The target is a DUF4406 domain-containing protein. Its sequence is: MYRNNEHYPDPTFASAYAAIKKEIAQNNGETYMPWVYIASPLRGDIEGNIKRAKEYCHFAIKQNAVPMCPHIYFPLFFDDNAELERRIGLILGLQMLKRCKEMWVFGDRISKGMANEIKIAEKRKIPVRYFTSECVEVNTL

The site is mostly helical. Target residues L84, I88, L90, I91, L94 and I120 offer a greasy surface, bordered by the positive charges of R43, R86, R87, K98, K112, K123 and R124.

The binder is an 89-residue helical miniprotein that meets this surface mainly with its third and fourth helices. It starts as: SEEEEKEKFVKQLEEMHEKLKNDPDFTEKLYKELDEKIEEYKDDPDMVLVLKTERDFIDFFLNIDKDDFEDFLSLAVGQFQDMLDDEAQ

A model of the two together, with the target as the first chain:
């Protein structure tokens, strides 16, 4: 359920995302947007990193891709940083990654968590592309 | 130490996974306890959600194949190491 109140963003990412998917389907009923996994920093400046991750997701949408970003999805549903919430996030993140056509890595550095995401993508033959925090594609970070 | 904390964390996850797969009496008792608590708290939707989520987590661990478990561990280790690095700042 998506509502504008104290526990949910306004407008929600999910609402904007659903609207974009609907518009694309209407404009080209046979066009498929690839799913891309968004790998970006979280720890450190968590609030700033989530804001940047939202910008990376907007960039992916503009590139005609469906962004799968755990850093954005899980705060919408989990207000508690309990161990259970963290484990669920890891399981869902893995399921997202396995279903993505590509992994897009954003930021000015690669954290240990991001490095492990990249290793998994490479093992699973998922193409990895790199972007600066300004969304400029580069060969590697 | 950070390396000692990482090794302890990994060991806990591996031991839980091994116990769930290799000790059916433990696993059966765990499911029974969770199902009993779900019935006990049936009028508390938030508690039921938590209990069902723990049950789903157990189901996931029982059914996860070797490659997925290794990837789950790798993701968990990376997240844990980033958390340790952040705490050191």
């Amino acid at each position: 359920m998506y509502r504008n109140n104290e526990h949910y963003p306004d407008p929600t990412f999910a609402s904007a995302y659903a609207a974009i998917k609907k518009e694309i389907a209407q404009n080209n009923g046979e066009t498929y947007m690839p799913w891309v996994y968004i790998a970006s920093p979280l720890r450190g400046d968590i609030e700033g990193n989530i804001k940047r991750a939202k910008e990376y997701c907007h960039f992916a949408i503009k590139q005609n891709a469906v962004p799968m970003c755990p850093h954005i999805y899980f705060p919408l549903f989990f207000d508690d940083n309990a161990e259970l919430e963290r484990r669920i996030g890891l399981i869902l993140g893995l399921q997202m990654l396995k279903r993505c056509k590509e992994m897009w890595v954003f930021g000015d550095r690669i954290s240990k968590g991001m490095a492990n995401e990249i290793k998994i993508a490479e093992k699973r033959k998922i193409p990895v592309r790199y972007f600066t925090s300004e969304c400029v594609e580069v060969n590697t970070l | 130490s950070e390396e000692e904390e990482k090794e302890k964390f990994v060991k806990q996850l591996e031991e839980m996974h091994e116990k769930l797969k290799n000790d059916p009496d433990f696993t059966e008792k765990l499911y029974k306890e969770l199902d009993e608590k779900i019935e006990e708290y049936k009028d508390d939707p938030d508690m039921v959600l938590v209990l069902k989520t723990e049950r789903d987590f157990i189901d996931f661990f029982l059914n996860i194949d070797k490659d997925d478990f290794e990837d789950f561990l790798s993701l968990a280790v990376g997240q844990f190491q980033d958390m340790l690095d952040d705490e050191a700042q």

All the structures and binding outcomes here are computed, and none has been measured. Each step edits the binder and is compared with the best design so far, the incumbent.

Q: Binder Q79 hydrogen-bonds to target R86 and rests against it. Is Q79->I predicted to bind worse than the starting design?

A: Yes, far worse, and the variant cannot be placed reliably on the target. Isoleucine has no polar group to offer the arginine, which probably matters.

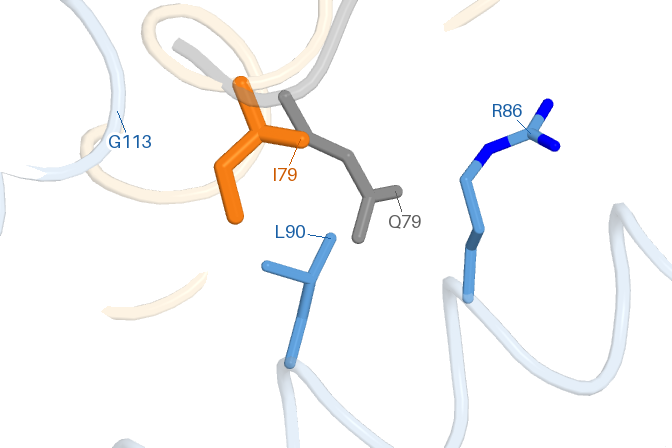
Q79->I near target R86, L90 and G113, with the old side chain gray, the new one orange and target residues blue. Only one of the repeated predictions is pictured each time, with dashes for its possible hydrogen bonds; the text counts only contacts that most of the models share.

Q: Binder V50 grazes target L84, D68 forms salt bridges with target K98 and R124, and L75 sits against target L94, E117 and I120. Do V50->A, D68->A and L75->M damage predicted binding?

A: They do, badly, and no dependable pose emerges. Alanine cannot make D68's salt bridges, but any of the three edits could contribute.

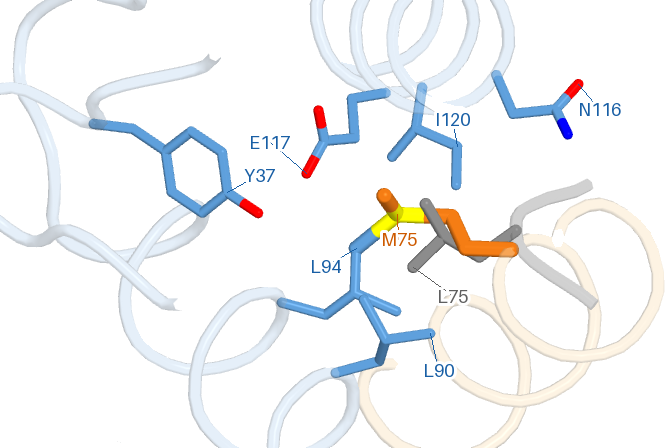
L75->M among target L90, L94, E117 and I120.

Q: Would I regret ordering D68->P, L75->N and D85->N? These revisit the same two positions and add binder D85, which pairs with target K112.

A: Probably: predicted binding falls steeply and the placement is uncertain. Removing two acids and making a leucine polar may cost both charge pairing and hydrophobic contact.

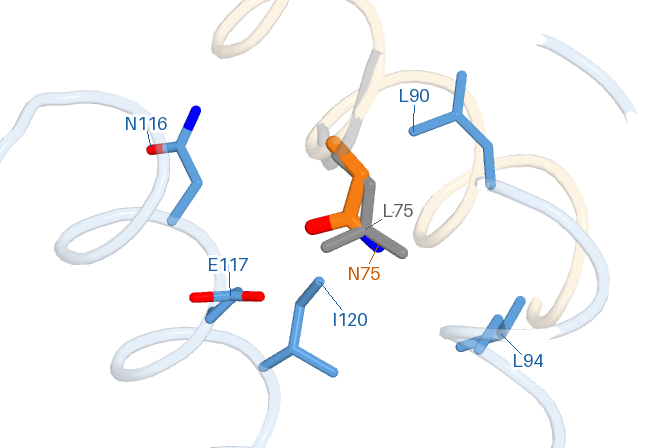
L75->N, overlaid on the incumbent's pose, near target L90, L94 and I120.

Q: Binder F57 lies against target R87 and I91. Does F57->Y, with D68->S and L75->H at the two positions just tried, improve, impair or maintain predicted binding?

A: It likely impairs it greatly, again without a trustworthy pose. D68 and L75 have changed together each time, so their roles cannot be separated, and the tyrosine cannot be judged here.

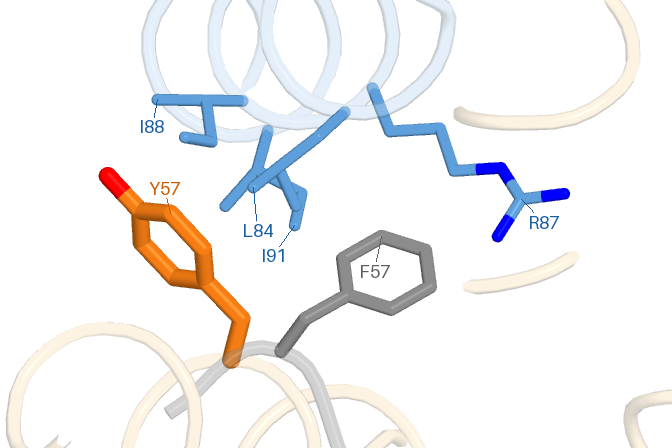
F57->Y, overlaid on the incumbent's pose, near target L84, R87, I88 and I91.

Q: Binder D71 touches target L94 and I120 and forms salt bridges with K123 and R124. Is D71->W worse than the incumbent?

A: Yes, far worse in the prediction, with no settled binding mode. Tryptophan gives up the charge and adds a lot of bulk, and either could hurt.

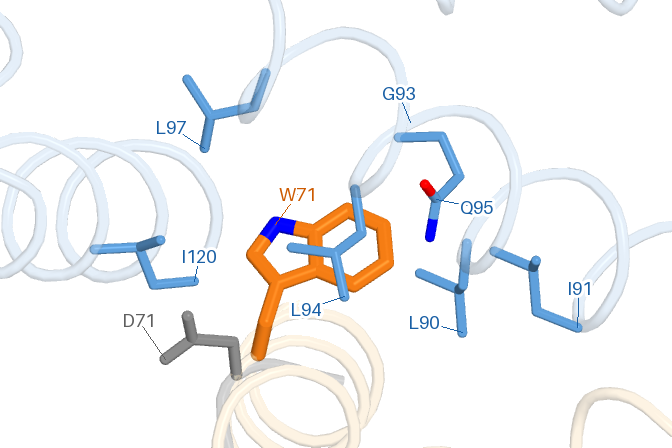
D71->W, overlaid on the incumbent's pose, near target I91, L94 and I120.

Q: Binder T27 has no lasting target contact, Q79 bonds to target R86, and D85 pairs with target K112. Do T27->I, Q79->D and D85->E damage binding?

A: They do; predicted binding suffers and the pose is unreliable. An acid should suit R86 and glutamate keeps the charge at 85, so the cause is unclear.

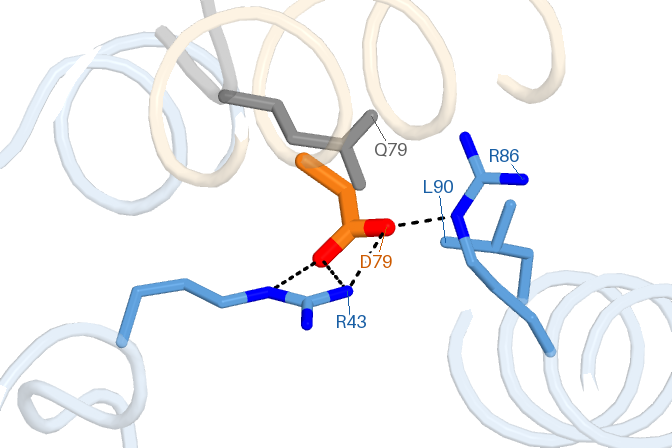
Q79->D beside target R43, R86 and L90.

Q: Binder A76 brushes target L90, and Q81 leans on target K112. Would I regret ordering A76->L with Q81->L?

A: Probably, as computed binding is much poorer and no convincing complex forms. Leucine may be too large at 76 or a poor neighbor for the lysine at 81.

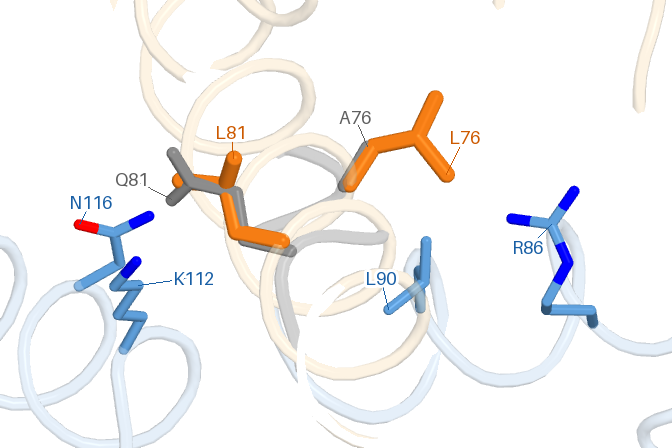
A76->L and Q81->L near target R86, L90, K112 and N116.

Q: Binder G78 only skims target K112, G113 and N116. Does G78->Q improve, impair or maintain binding?

A: It is predicted to impair it severely, leaving the pose undetermined. Glycine probably lets the helix come close to the target, with little room for a side chain.

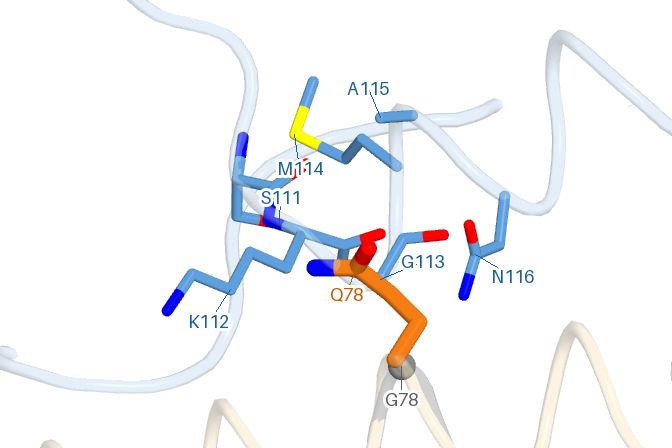
G78->Q, overlaid on the incumbent's pose, near target K112, G113 and N116.

Q: Binder L49 makes no steady contact, S74 touches target I120 and has a backbone hydrogen bond with target N116, and Q79 bonds to target R86. Is the variant with L49->H, S74->L and Q79->D worse than the incumbent?

A: No, it is predicted to be far better and becomes the incumbent. H49 hydrogen-bonds to target E85, L74 keeps the backbone bond while nestling against N116 and I120, and D79 forms salt bridges with R43 and R86. Binder F60 also reaches target I88 and L92. All three edits plausibly help, though Q79->D appeared in a losing combination earlier and cannot claim the gain alone.

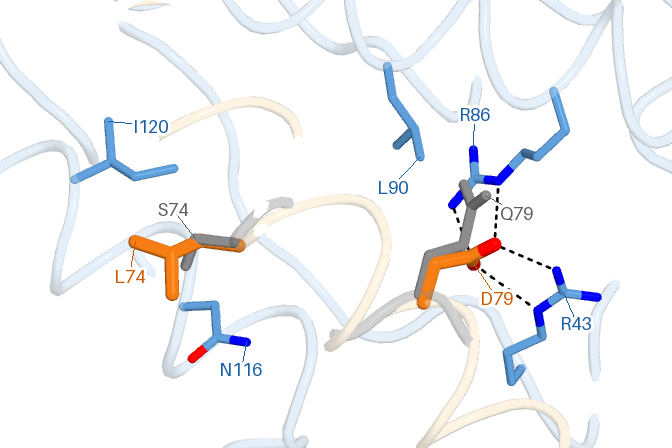
Q79->D and S74->L with target R43, R86, N116 and I120.

Q: Binder F9 grazes target E83 and R87, L74 covers target N116 and I120, and V77 brushes N116. Do F9->L, L74->S and V77->I damage binding?

A: They do; predicted binding drops sharply and the binder shifts position. L9 meets target R87, but neither S74 nor I77 holds a contact. Losing the leucine at 74 may have loosened this edge.

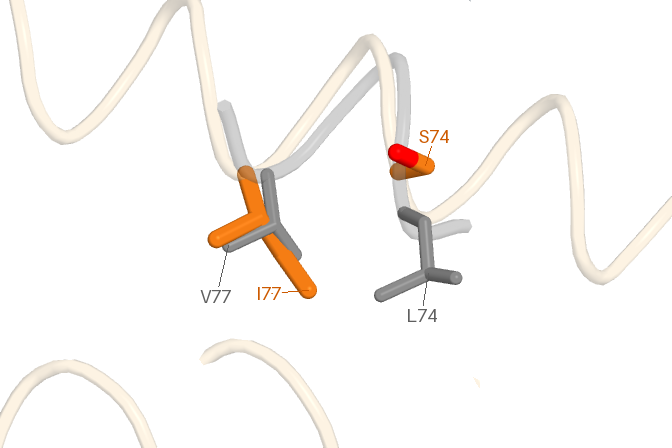
L74->S and V77->I, with the old binder overlaid on the new pose.

Q: Binder F57 now rests on target L84, R87, I88 and I91. Would I regret ordering F57->Y by itself?

A: No, it improves predicted binding and is carried forward. The ring stays against L84, R87 and I88 and gains a hydrogen bond to R87. Tyrosine seems to suit this border between greasy and charged surface, which suggests that its companions caused the earlier loss.

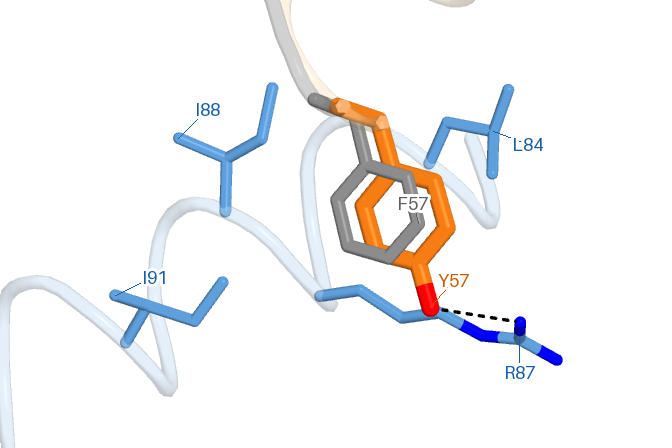
F57->Y among target L84, R87, I88 and I91.

Q: Binder L13, in the first helix, has only a glancing contact with target R87. Does L13->A improve, impair or maintain predicted binding?

A: It likely impairs it. A13 makes no steady contact, binder Y57 loses its hydrogen bond, and binder D79 and D82 stop packing against target R86 and K112, respectively. The leucine may support the residues that do the binding.

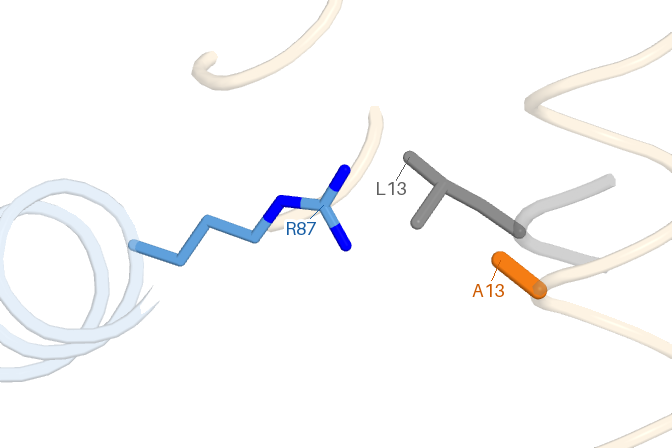
L13->A near target R87.

Q: Binder M16 has no regular target contact, Y57 spans target L84, R87 and I88, and L74 covers target N116 and I120. Is the variant with M16->Y, Y57->H and L74->S worse than the incumbent?

A: Yes, it is predicted to be worse. Y16 stays off the target, H57 touches only L84, and S74 keeps just the backbone bond to N116. The smaller side chains at 57 and 74 cover less of the target, a plausible cause.

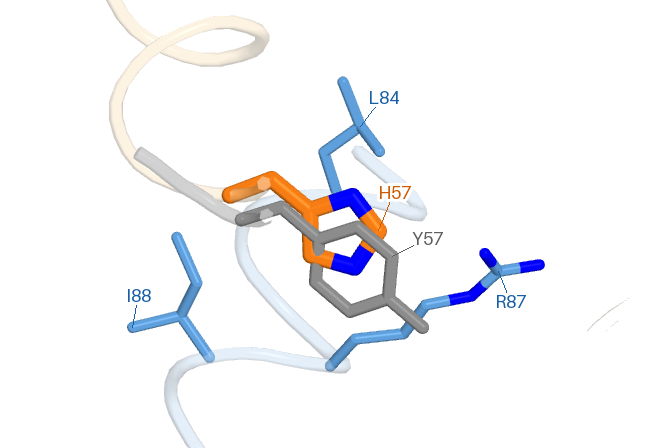
Y57->H near target L84, R87 and I88.

Q: Binder D56 just reaches target I88, and M83 lies against target R43. Do D56->L and M83->K damage binding?

A: They don't; predicted binding improves, and both join the incumbent. L56 settles onto I88, while K83 keeps the R43 contact. Replacing an acid with leucine beside a greasy residue is the more obvious explanation, but neither edit is tested alone.

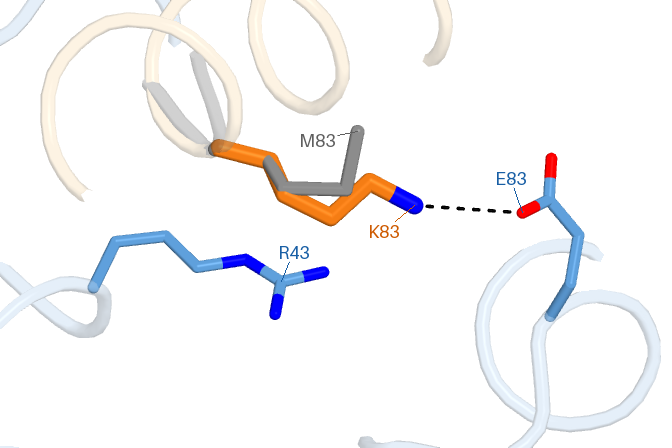
M83->K near target R43 and E83.

Q: Binder F9 brushes target R87, and F72 sits on target R87, L90 and I91. Would I regret ordering F9->L with F72->N?

A: Probably; computed binding gets worse. L9 still brushes R87, but N72 retains only I91, and binder Y57 loses its hydrogen bond. A small polar residue is likely a poor cover for this hydrophobic patch.

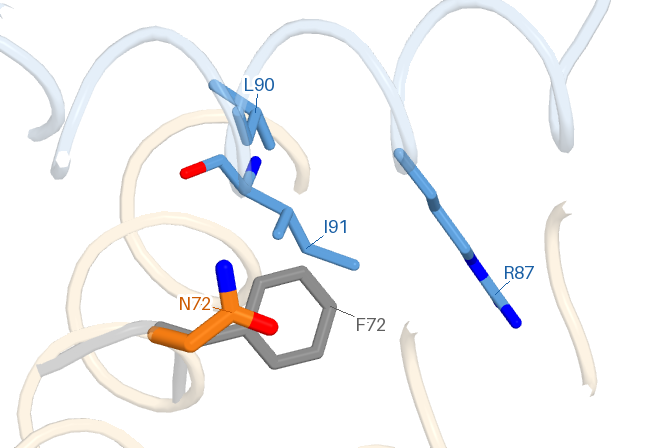
F72->N beside target R87, L90 and I91.

Q: Binder L13 grazes target R87, and L56 rests on target I88. Do L13->E and L56->Y improve, impair or maintain binding?

A: They are expected to impair it greatly. E13 gains a salt bridge with R87, but Y56 loses hold of I88. The new charge pair apparently cannot make up for replacing both leucines.

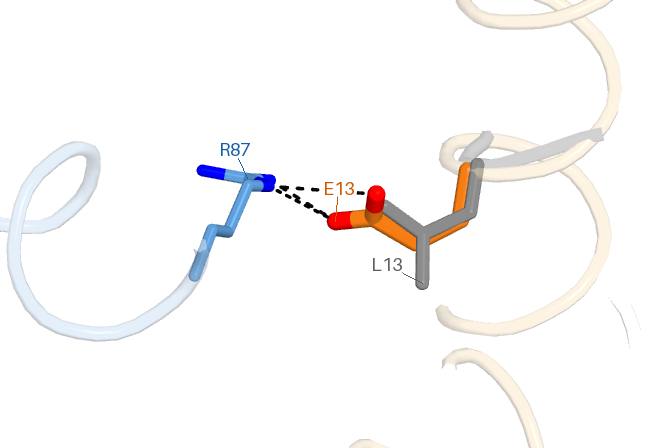
L13->E beside target R87.

Q: Binder D71 still touches target L94 and I120 and pairs with K123 and R124. Is D71->T worse than the incumbent?

A: Yes, predicted to be far worse, with no reliable placement. Small threonine fares badly just as bulky tryptophan does, which points to the missing negative charge.

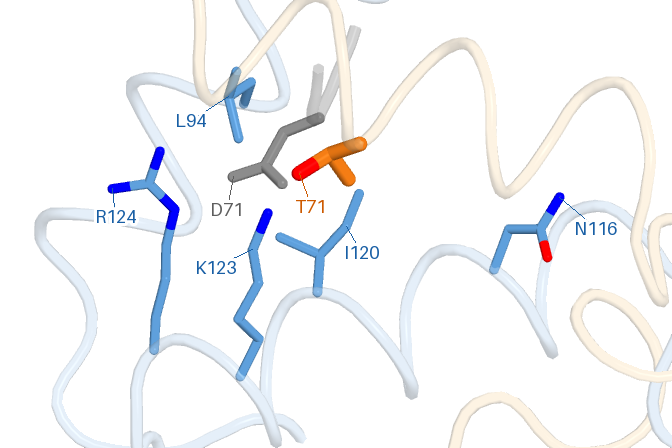
D71->T, overlaid on the incumbent's pose, near target L94, I120, K123 and R124.

Q: Binder D68 touches target L94, hydrogen-bonds to Q95 and pairs with K98 and R124, while binder K83 lies against target R43. Do D68->L and K83->D damage binding?

A: They do, heavily, in the prediction. L68 keeps only L94. D83 forms salt bridges with target R43 and R86, and binder D67 picks up target K123 and R124, but these seem not to replace D68's polar network.

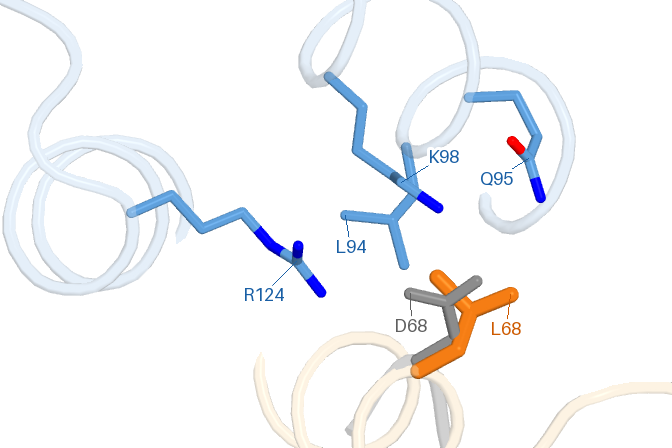
D68->L among target L94, Q95, K98 and R124.

Q: Binder F61, in the third helix, has no persistent contact with the target. Would I regret ordering F61->L?

A: No, it improves predicted binding and is kept. L61 has no steady target contact either, and the only gain is binder D86 touching target G44. The contacts do not explain this result, though the binder's own packing may have changed.

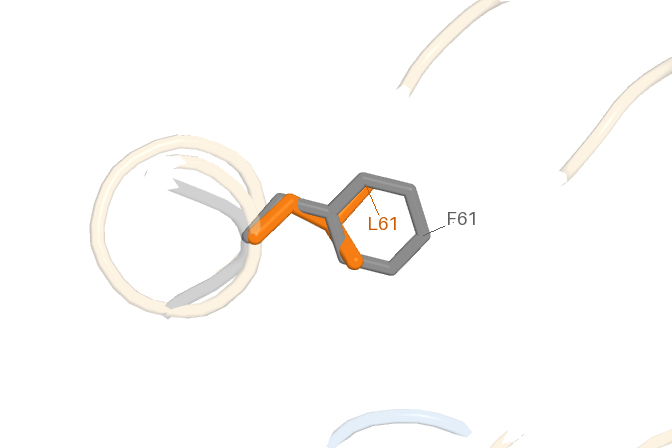
F61->L on the binder.

That makes the best design the one carrying L49->H, D56->L, F57->Y, F61->L, S74->L, Q79->D and M83->K. It has a confidently modelled interface and is predicted to bind far better than the start. Its sequence is: SEEEEKEKFVKQLEEMHEKLKNDPDFTEKLYKELDEKIEEYKDDPDMVHVLKTERLYIDFLLNIDKDDFEDFLLLAVGDFQDKLDDEAQ

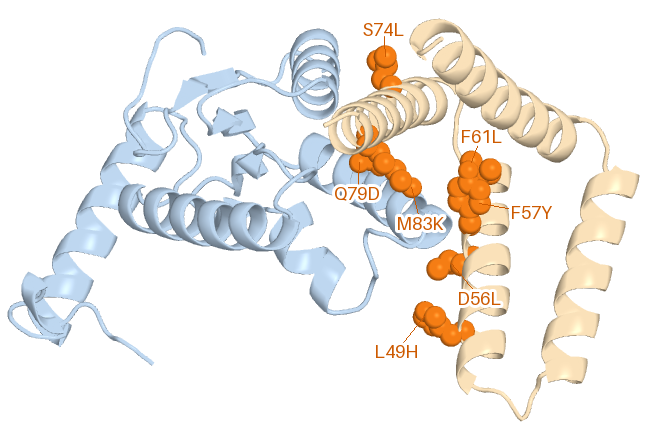
The final complex, with the target pale blue, the binder pale orange and the changed side chains as orange spheres.

The predictions favor a binder that covers the target's hydrophobic center and sets acids against its positive rim. In the center, binder L56, Y57, F60 and F72 cover the stretch from target L84 to L92, with the tyrosine also bonding to R87. Binder L74 and L75 supply leucines against target I120 and its neighbors.

On the rim, the clearest preference is for aspartate at binder position 71, facing target K123 and R124. The best design also sets binder D68 against target K98 and R124, D79 against R43 and R86, D82 against S111 to G113, and D85 against K112, while binder H49 bonds to target E85. Most of these assignments rest on modelled contacts or grouped edits, so they are less certain.

Away from the main contacts, the predictions favor keeping glycine at binder position 78 and leucine at 13, and using leucine at 61. They argue against neutralizing D68 or D71, putting isoleucine at 79, or placing smaller polar residues at 57, 72, 74 or 75. They also give no reason to trade an established contact for a new salt bridge, since two variants that gained such bridges are predicted to bind far worse.